Engineer: The target is GTP cyclohydrolase 1 feedback regulatory protein from Saprolegniaceae, possibly one domain of it.

Target sequence: MFLLVSTEVTVTTGPTIVGDETSDADLMKTLGARLVQAKCQTYKHYAVAAPPRAVLDQLERLGFELKGMSGLGQSLVWTLHKGS

Starting minibinder sequence: SVLERAARRLADVYDDVRDEIEEAVDDPDPEDALLDFVERVQRRLQRIVDELARDLNADQRDELLRFMQRNERHLLYFIFREYNERRRRRRQQ

Predicted structure:
Amino acid sequence: MFLLVSTEVTVTTGPTIVGDETSDADLMKTLGARLVQAKCQTYKHYAVAAPPRAVLDQLERLGFELKGMSGLGQSLVWTLHKGS
Amino acid sequence: SVLERAARRLADVYDDVRDEIEEAVDDPDPEDALLDFVERVQRRLQRIVDELARDLNADQRDELLRFMQRNERHLLYFIFREYNERRRRRRQQ
Repeated sequence: MFLLVSTEVTVTTGPTIVGDETSDADLMKTLGARLVQAKCQTYKHYAVAAPPRAVLDQLERLGFELKGMSGLGQSLVWTLHKGS
Repeated sequence: SVLERAARRLADVYDDVRDEIEEAVDDPDPEDALLDFVERVQRRLQRIVDELARDLNADQRDELLRFMQRNERHLLYFIFREYNERRRRRRQQ
């Protein structure tokens, strides 16, 4: 299972984006994520009021492995995978 | 406008995605194949930004970057959703 983690800013503060409307609801609940409306859009995403480092640490404990990091400009996008 | 040009370039990326996901799912090592595809997509998005930014001032570059960052996120969610769904179907069959 692949999972994307991102933030709107590169600072150490939240919120951290962990899913969209199609994400696994049980995983989102486990992460403490809430479905929120995207800025200036009707899109919704799951966000956690925690910094990215804390979210990534939690995902590692759940068996996810960081597979890559990218970002256009100063934003960061983390790709994680959990084997099944 | 630059955003209109960026949107057209993004549409080209989306046109390629479904076939590439299907190829990755059928690969002997599907997870690595998908990661290789995602890396190619990210490099393609960076090239689009670099090409379109050449003639832009700082404010226009910031606008382009924010637009592309948002669309990168949407595209990657789409890719992972389609991959995860197709893998789920394969396991059930």

Analyst: Every structure and binding outcome discussed here is a computed prediction, not a measurement.

Engineer: The first round puts F80Q into the binder's third helix. What happens?

Analyst: It is predicted to destabilize the complex. The binder's F80 rests against the target's strand residues F2, L3, L4 and T79, whereas the glutamine variant has no reliable placement on the target. That patch is largely hydrophobic, so a polar amide is probably a poor replacement for a broad aromatic ring. The starting design remains the running best.

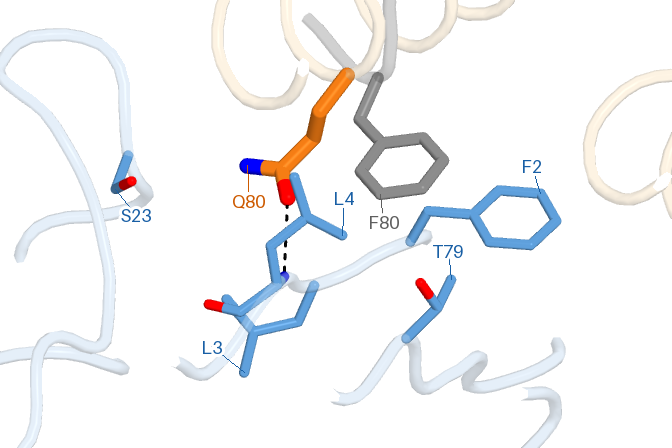
Binder substitution F80Q near target F2, L3, L4 and T79, with the old side chain gray, the new one orange and target residues blue. Here and below, any dashes link polar atoms that lie close in one sampled model; the discussion ignores those that don't recur across predictions.

Engineer: What about Q42E, in the second helix?

Analyst: Predicted binding is essentially unchanged. The binder's Q42 forms a hydrogen bond with target S70, and glutamate keeps the contact without that bond. The two side chains are similar in size, and the bond appears to add little. The substitution is not carried forward.

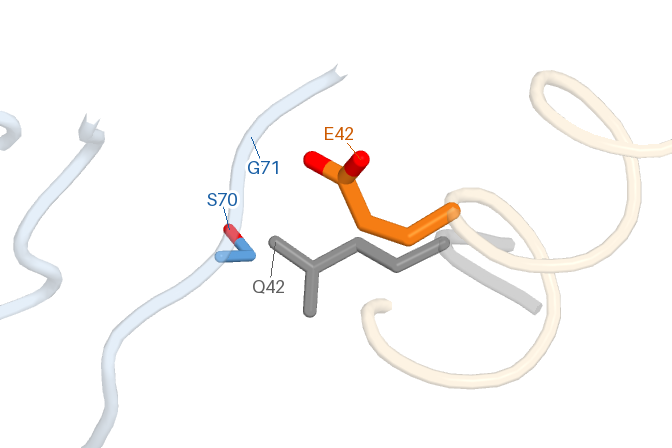
Q42E beside target S70 and G71.

Engineer: Next comes E72T/Y77R/R81Y, all in the third helix.

Analyst: This is a poorer predicted binder. In the running best, binder E72 touches target L72, and binder R81 touches target T22. The binder's Y77 lies against target L4, G19 and D20, hydrogen bonding to the backbone of L4 and G19. The variant's position on the target is uncertain, so I can't describe new contacts or single out one substitution.

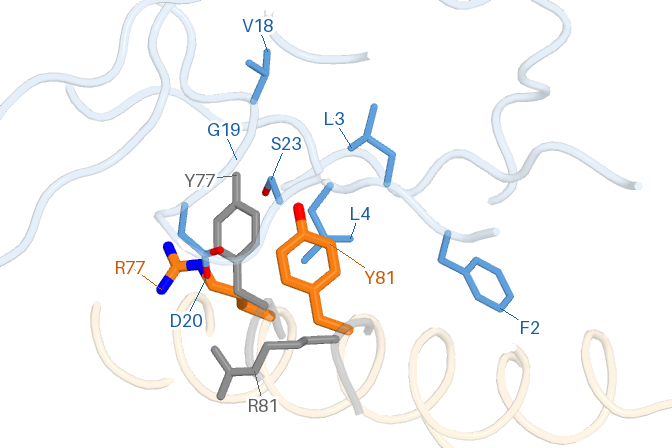
Y77R and R81Y, with target residues including L4, G19 and D20.

Engineer: How does R73N fare, in the same helix?

Analyst: The prediction is that it destabilizes the complex. The binder's R73 runs along target L4, S6 and I17 and forms a salt bridge with the target's loop residue E8. With asparagine, no dependable bound arrangement emerges. Being short and neutral, it presumably supplies neither the long packing surface nor the charged tip of arginine.

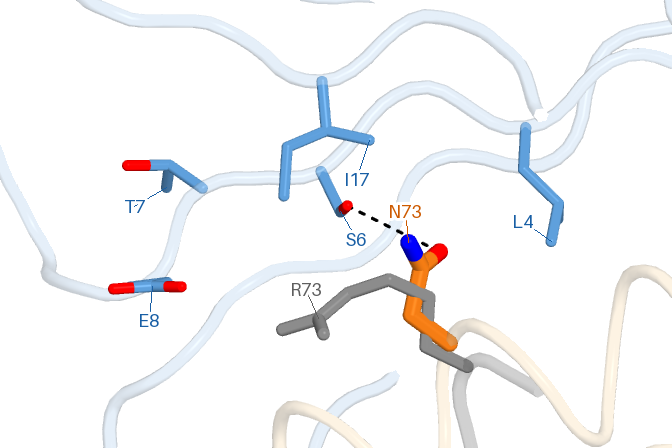
R73N near target L4, S6, E8 and I17.

Engineer: And Q69F/R73K?

Analyst: That pair also makes a poorer predicted binder, with no trustworthy docking to inspect. Phenylalanine cannot make the hydrogen bond from binder Q69 to the backbone of target L72, and it puts a ring where the glutamine meets target S75. Lysine keeps the charge of binder R73 but lacks its flat guanidinium group, which may matter for engaging target E8. Either change could be responsible.

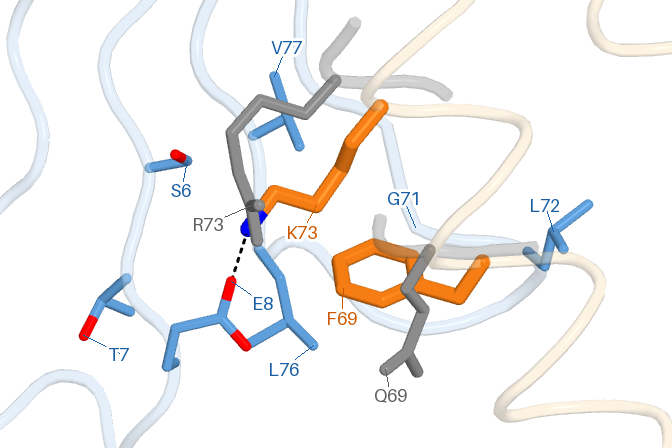
Q69F and R73K, with target S6, E8, L72 and V77 among the residues drawn.

Engineer: What does L76V do, midway along the third helix?

Analyst: It is predicted to destabilize the complex. The binder's L76 packs against target L4, and the valine variant can't be positioned with confidence. Valine is still hydrophobic, but it is shorter and branches next to the backbone, which helices tolerate less well. Lost reach is one plausible cause.

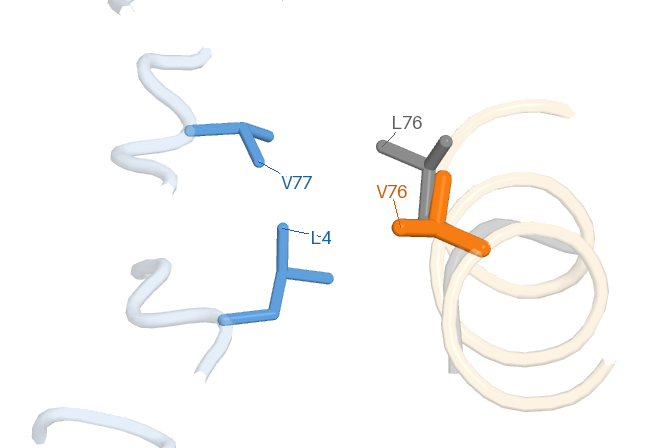
L76V beside target L4 and V77.

Engineer: Then L76Q, at the same position?

Analyst: Again a poorer predicted binder, and again the bound geometry is unresolved. Glutamine has the length, but would bring a polar end toward target L4. Taken with the valine result, this suggests that binder position 76 needs both reach and a nonpolar surface. The starting design is still the running best.

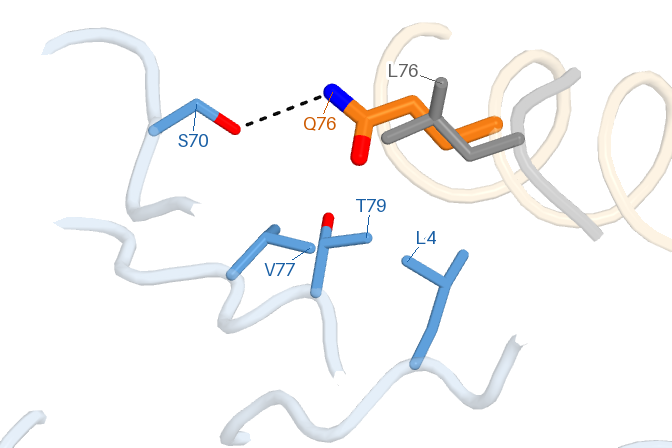
L76Q near target L4, S70, V77 and T79.

Engineer: The next round is Y77Q, one residue further along.

Analyst: Y77Q is predicted to stabilize the complex substantially, and it becomes the running best. The glutamine keeps the hydrogen bond to the backbone of target G19 and the contact with target D20, while giving up the tyrosine's contacts with target L4. Nearby, binder R81 gains a contact with target D20, and binder F80 loses one with target L3.

Those contacts alone don't explain so large a gain. Perhaps a slim, flexible amide fits this polar loop more comfortably than a bulky ring.

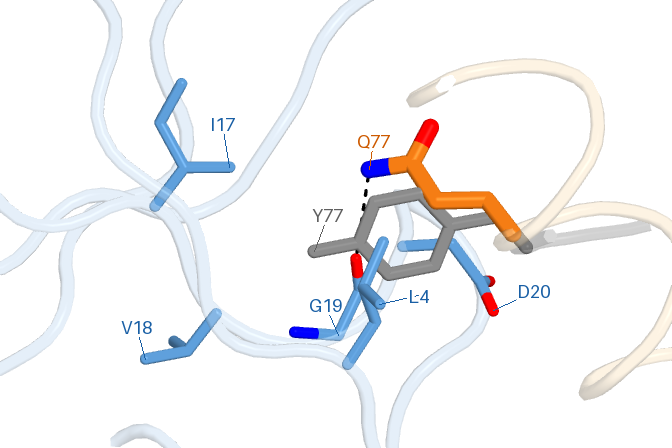
Y77Q with target L4, I17, G19 and D20.

Engineer: On that background, what comes of L65V/H74I in the third helix?

Analyst: The result is a poorer predicted binder. The binder's L65 contacts target L72 and G73, but the shorter valine only grazes L72. Binder H74 both touches and hydrogen bonds to target Y43, and isoleucine keeps only the touch. Each substitution gives something up, and their shares can't be separated.

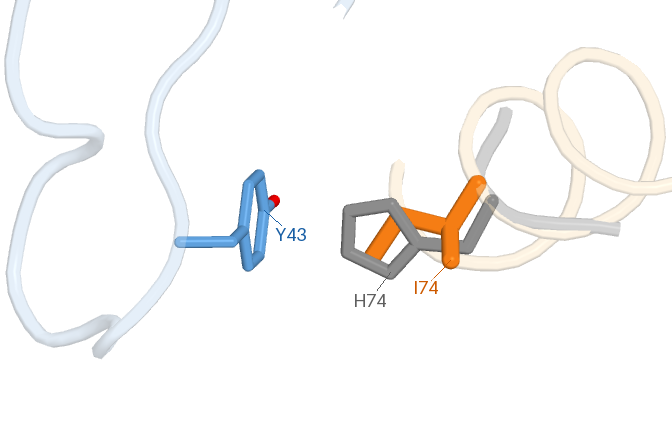
H74I next to target Y43.

Engineer: How about L35H/R73Q, one in the second helix and one in the third?

Analyst: Together they are predicted to destabilize the complex severely, leaving no credible binding mode. Binder L35 normally lies against target F2 and K67, where histidine would be more polar. Binder R73 touches target I17 and pairs with target E8, and neutral glutamine cannot form that salt bridge. This fits the earlier results for arginine, though L35H may contribute as well.

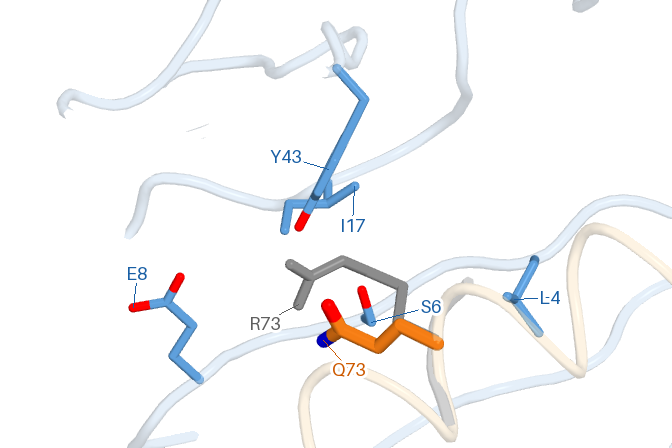
R73Q, with target residues including E8, I17 and Y43.

Engineer: What is the outcome for L34K/Q42R/R81Y?

Analyst: It is a far poorer predicted binder. In the running best, binder L34 meets target F2, binder Q42 hydrogen bonds to target S70, and binder R81 contacts target D20 and T22. The variant has no well-defined position, so any explanation is tentative. Lysine puts a charge by an aromatic ring, arginine needs more room than glutamine, and tyrosine removes a positive charge near an aspartate.

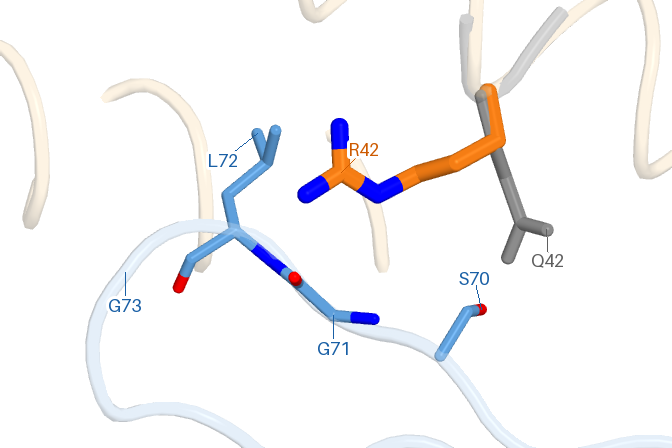
Q42R near target S70, G71, L72 and G73, with the variant overlaid on the earlier design's pose.

Engineer: And L34F/L35N/M68G?

Analyst: This combination is predicted to destabilize the complex, although the contacts hardly show why. Binder F34 still meets target F2, binder N35 still meets target F2 and K67, and binder position 68 only skims target L72 before and after. Binder F80 even regains target L3. Asparagine's polarity or glycine's tendency to loosen a helix might be the cost, but neither is isolated.

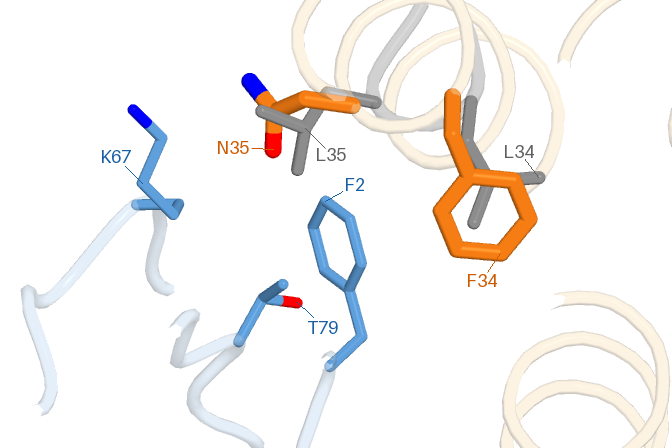
L34F and L35N beside target F2, K67 and T79.

Engineer: The next round combines L45F/Q69E, in the second and third helices.

Analyst: That gives a better predicted binder, and both substitutions join Y77Q in the running best. Binder F45 packs on target L72, as the leucine did. Binder E69 still touches target L72 and S75, but trades the glutamine's bond to the L72 backbone for hydrogen bonds to the backbone of target G73, Q74 and S75, and to the S75 side chain. Binder Q42 loses its bond to target S70.

A carboxylate is well suited to accepting bonds from backbone NH groups in a turn. That may explain the gain, though the larger ring at binder position 45 could also help.

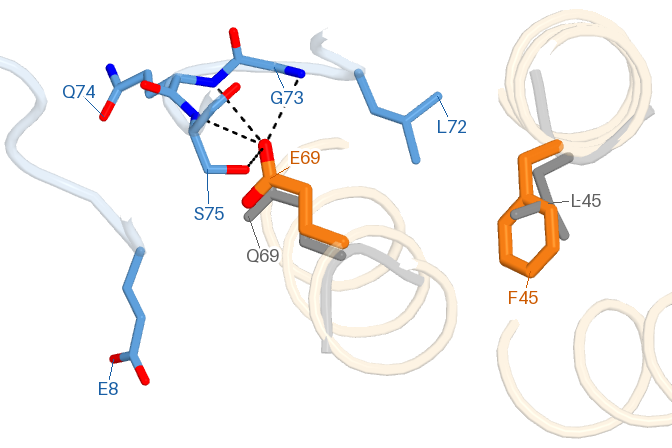
L45F and Q69E with target L72, G73, Q74 and S75.

Engineer: What happens when E31D/L34F/E72H is added?

Analyst: The trio is predicted to stabilize the complex further and is carried into the running best. In the second helix, binder D31 stays against target F2 and now hydrogen bonds to target H81, which the glutamate simply touched. Binder F34 keeps the contact with target F2, and binder H72 keeps the one with target L72.

Elsewhere, binder Q42 gains a bond to the backbone of target G71, binder R73 packs against target E8, and binder L76 reaches target V77. Binder E69 loses its backbone bonds to target G73 and S75. The gain may reflect a small resettling of the whole interface. L34F also appeared in a poorer predicted binder, so its own effect is unknown.

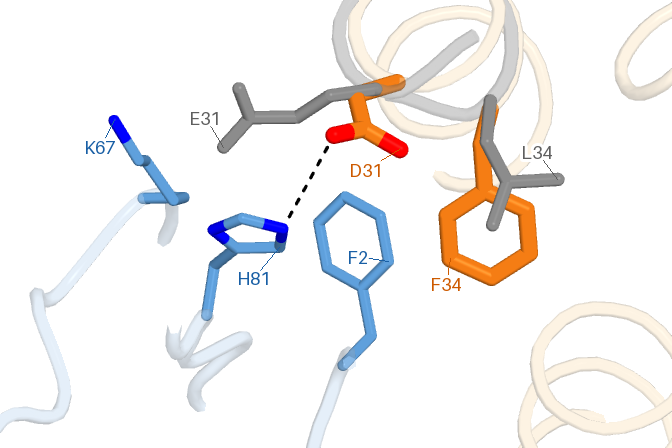
E31D and L34F near target F2, K67 and H81.

Engineer: How does E69K/R70Y compare, at adjacent positions in the third helix?

Analyst: A poorer predicted binder results. Binder K69 still lies against target L72 and S75, but the glutamate's hydrogen bond to the backbone of target Q74 is gone. Binder R70 only brushes target K39, Q41 and Y43, while the tyrosine makes a fuller contact with Q41. Lysine's side chain cannot accept a hydrogen bond, which is a plausible cause, but the tyrosine's part is unknown.

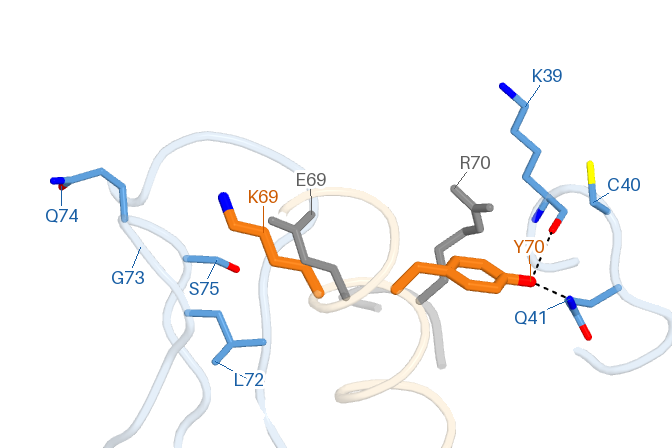
E69K and R70Y, with target residues including Q41, L72, Q74 and S75.

Engineer: What about F80Y/N84W, toward the end of that helix?

Analyst: They are predicted to destabilize the complex sharply. Binder Y80 adds a hydrogen bond to the backbone of target F2 and keeps touching F2 and L4, but loses target L3 and T79. Binder W84 packs on target F2, giving up the asparagine's contact with target M1 and its bond to the F2 backbone.

Binder L76 also leaves target L4, and contacts shift around target L72 and E8. The added bulk may push the helix out of its seat on the target's first strand, though I can't say which substitution matters more.

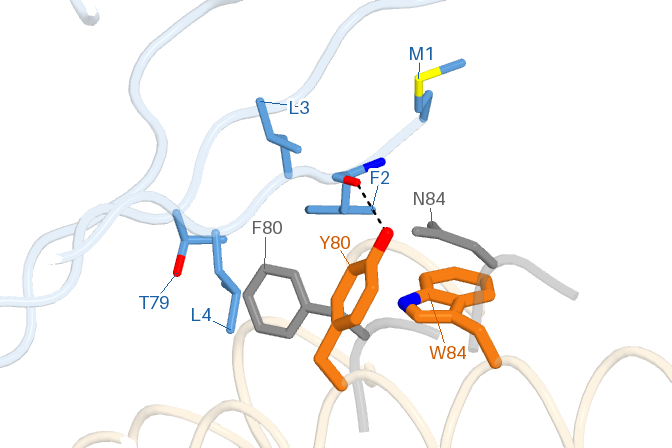
F80Y and N84W with target M1, F2, L3, L4 and T79.

Engineer: And E69L?

Analyst: It is a much poorer predicted binder. Leucine keeps the contacts with target L72 and S75 but cannot hydrogen bond to the backbone of target Q74, and a new contact between binder L35 and target T79 doesn't compensate. Because this substitution stands alone, it is the clearest sign that binder position 69 needs a polar acceptor as well as packing.

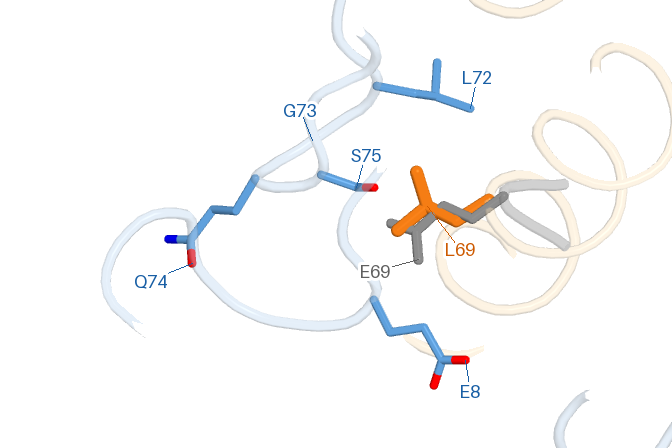
E69L beside target L72, G73, Q74 and S75.

Engineer: Which design is best overall?

Analyst: The one carrying E31D/L34F/L45F/Q69E/E72H/Y77Q. It is a far better predicted binder than the start, and its interface is modelled with confidence.

Final sequence: SVLERAARRLADVYDDVRDEIEEAVDDPDPDDAFLDFVERVQRRFQRIVDELARDLNADQRDELLRFMERNHRHLLQFIFREYNERRRRRRQQ

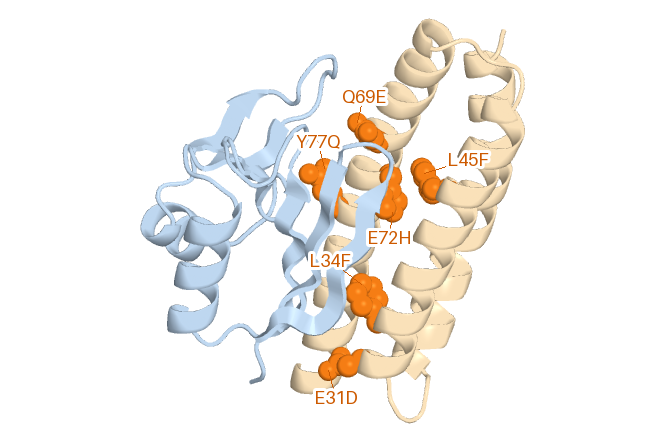
The whole final complex, with the target pale blue, the binder pale orange and side chains that differ from the start as orange spheres.

Engineer: So what does this target want from a binder?

Analyst: The predictions favor hydrophobic cover over the target's strands and well-placed polar groups at its loops. Binder F80 and L76 cover the patch around target F2 and L4, with binder F34, L35 and Y83 also meeting F2. Binder F45, Q46 and H72 gather around target L72.

For polar partners, they favor arginine at binder position 73 for target E8, and glutamate at 69 for the backbone at target Q74. Glutamine at binder position 77, which bonds to target G19 and H45 in the final model, gives the largest predicted gain. Binder D31 and N84 add bonds to target H81 and the F2 backbone, though neither is tested alone.

The predictions argue against a shorter or polar side chain at binder position 76, glutamine at 80, a short neutral residue at 73 and leucine at 69. They also disfavor enlarging 80 and 84 together, even though that creates a new hydrogen bond.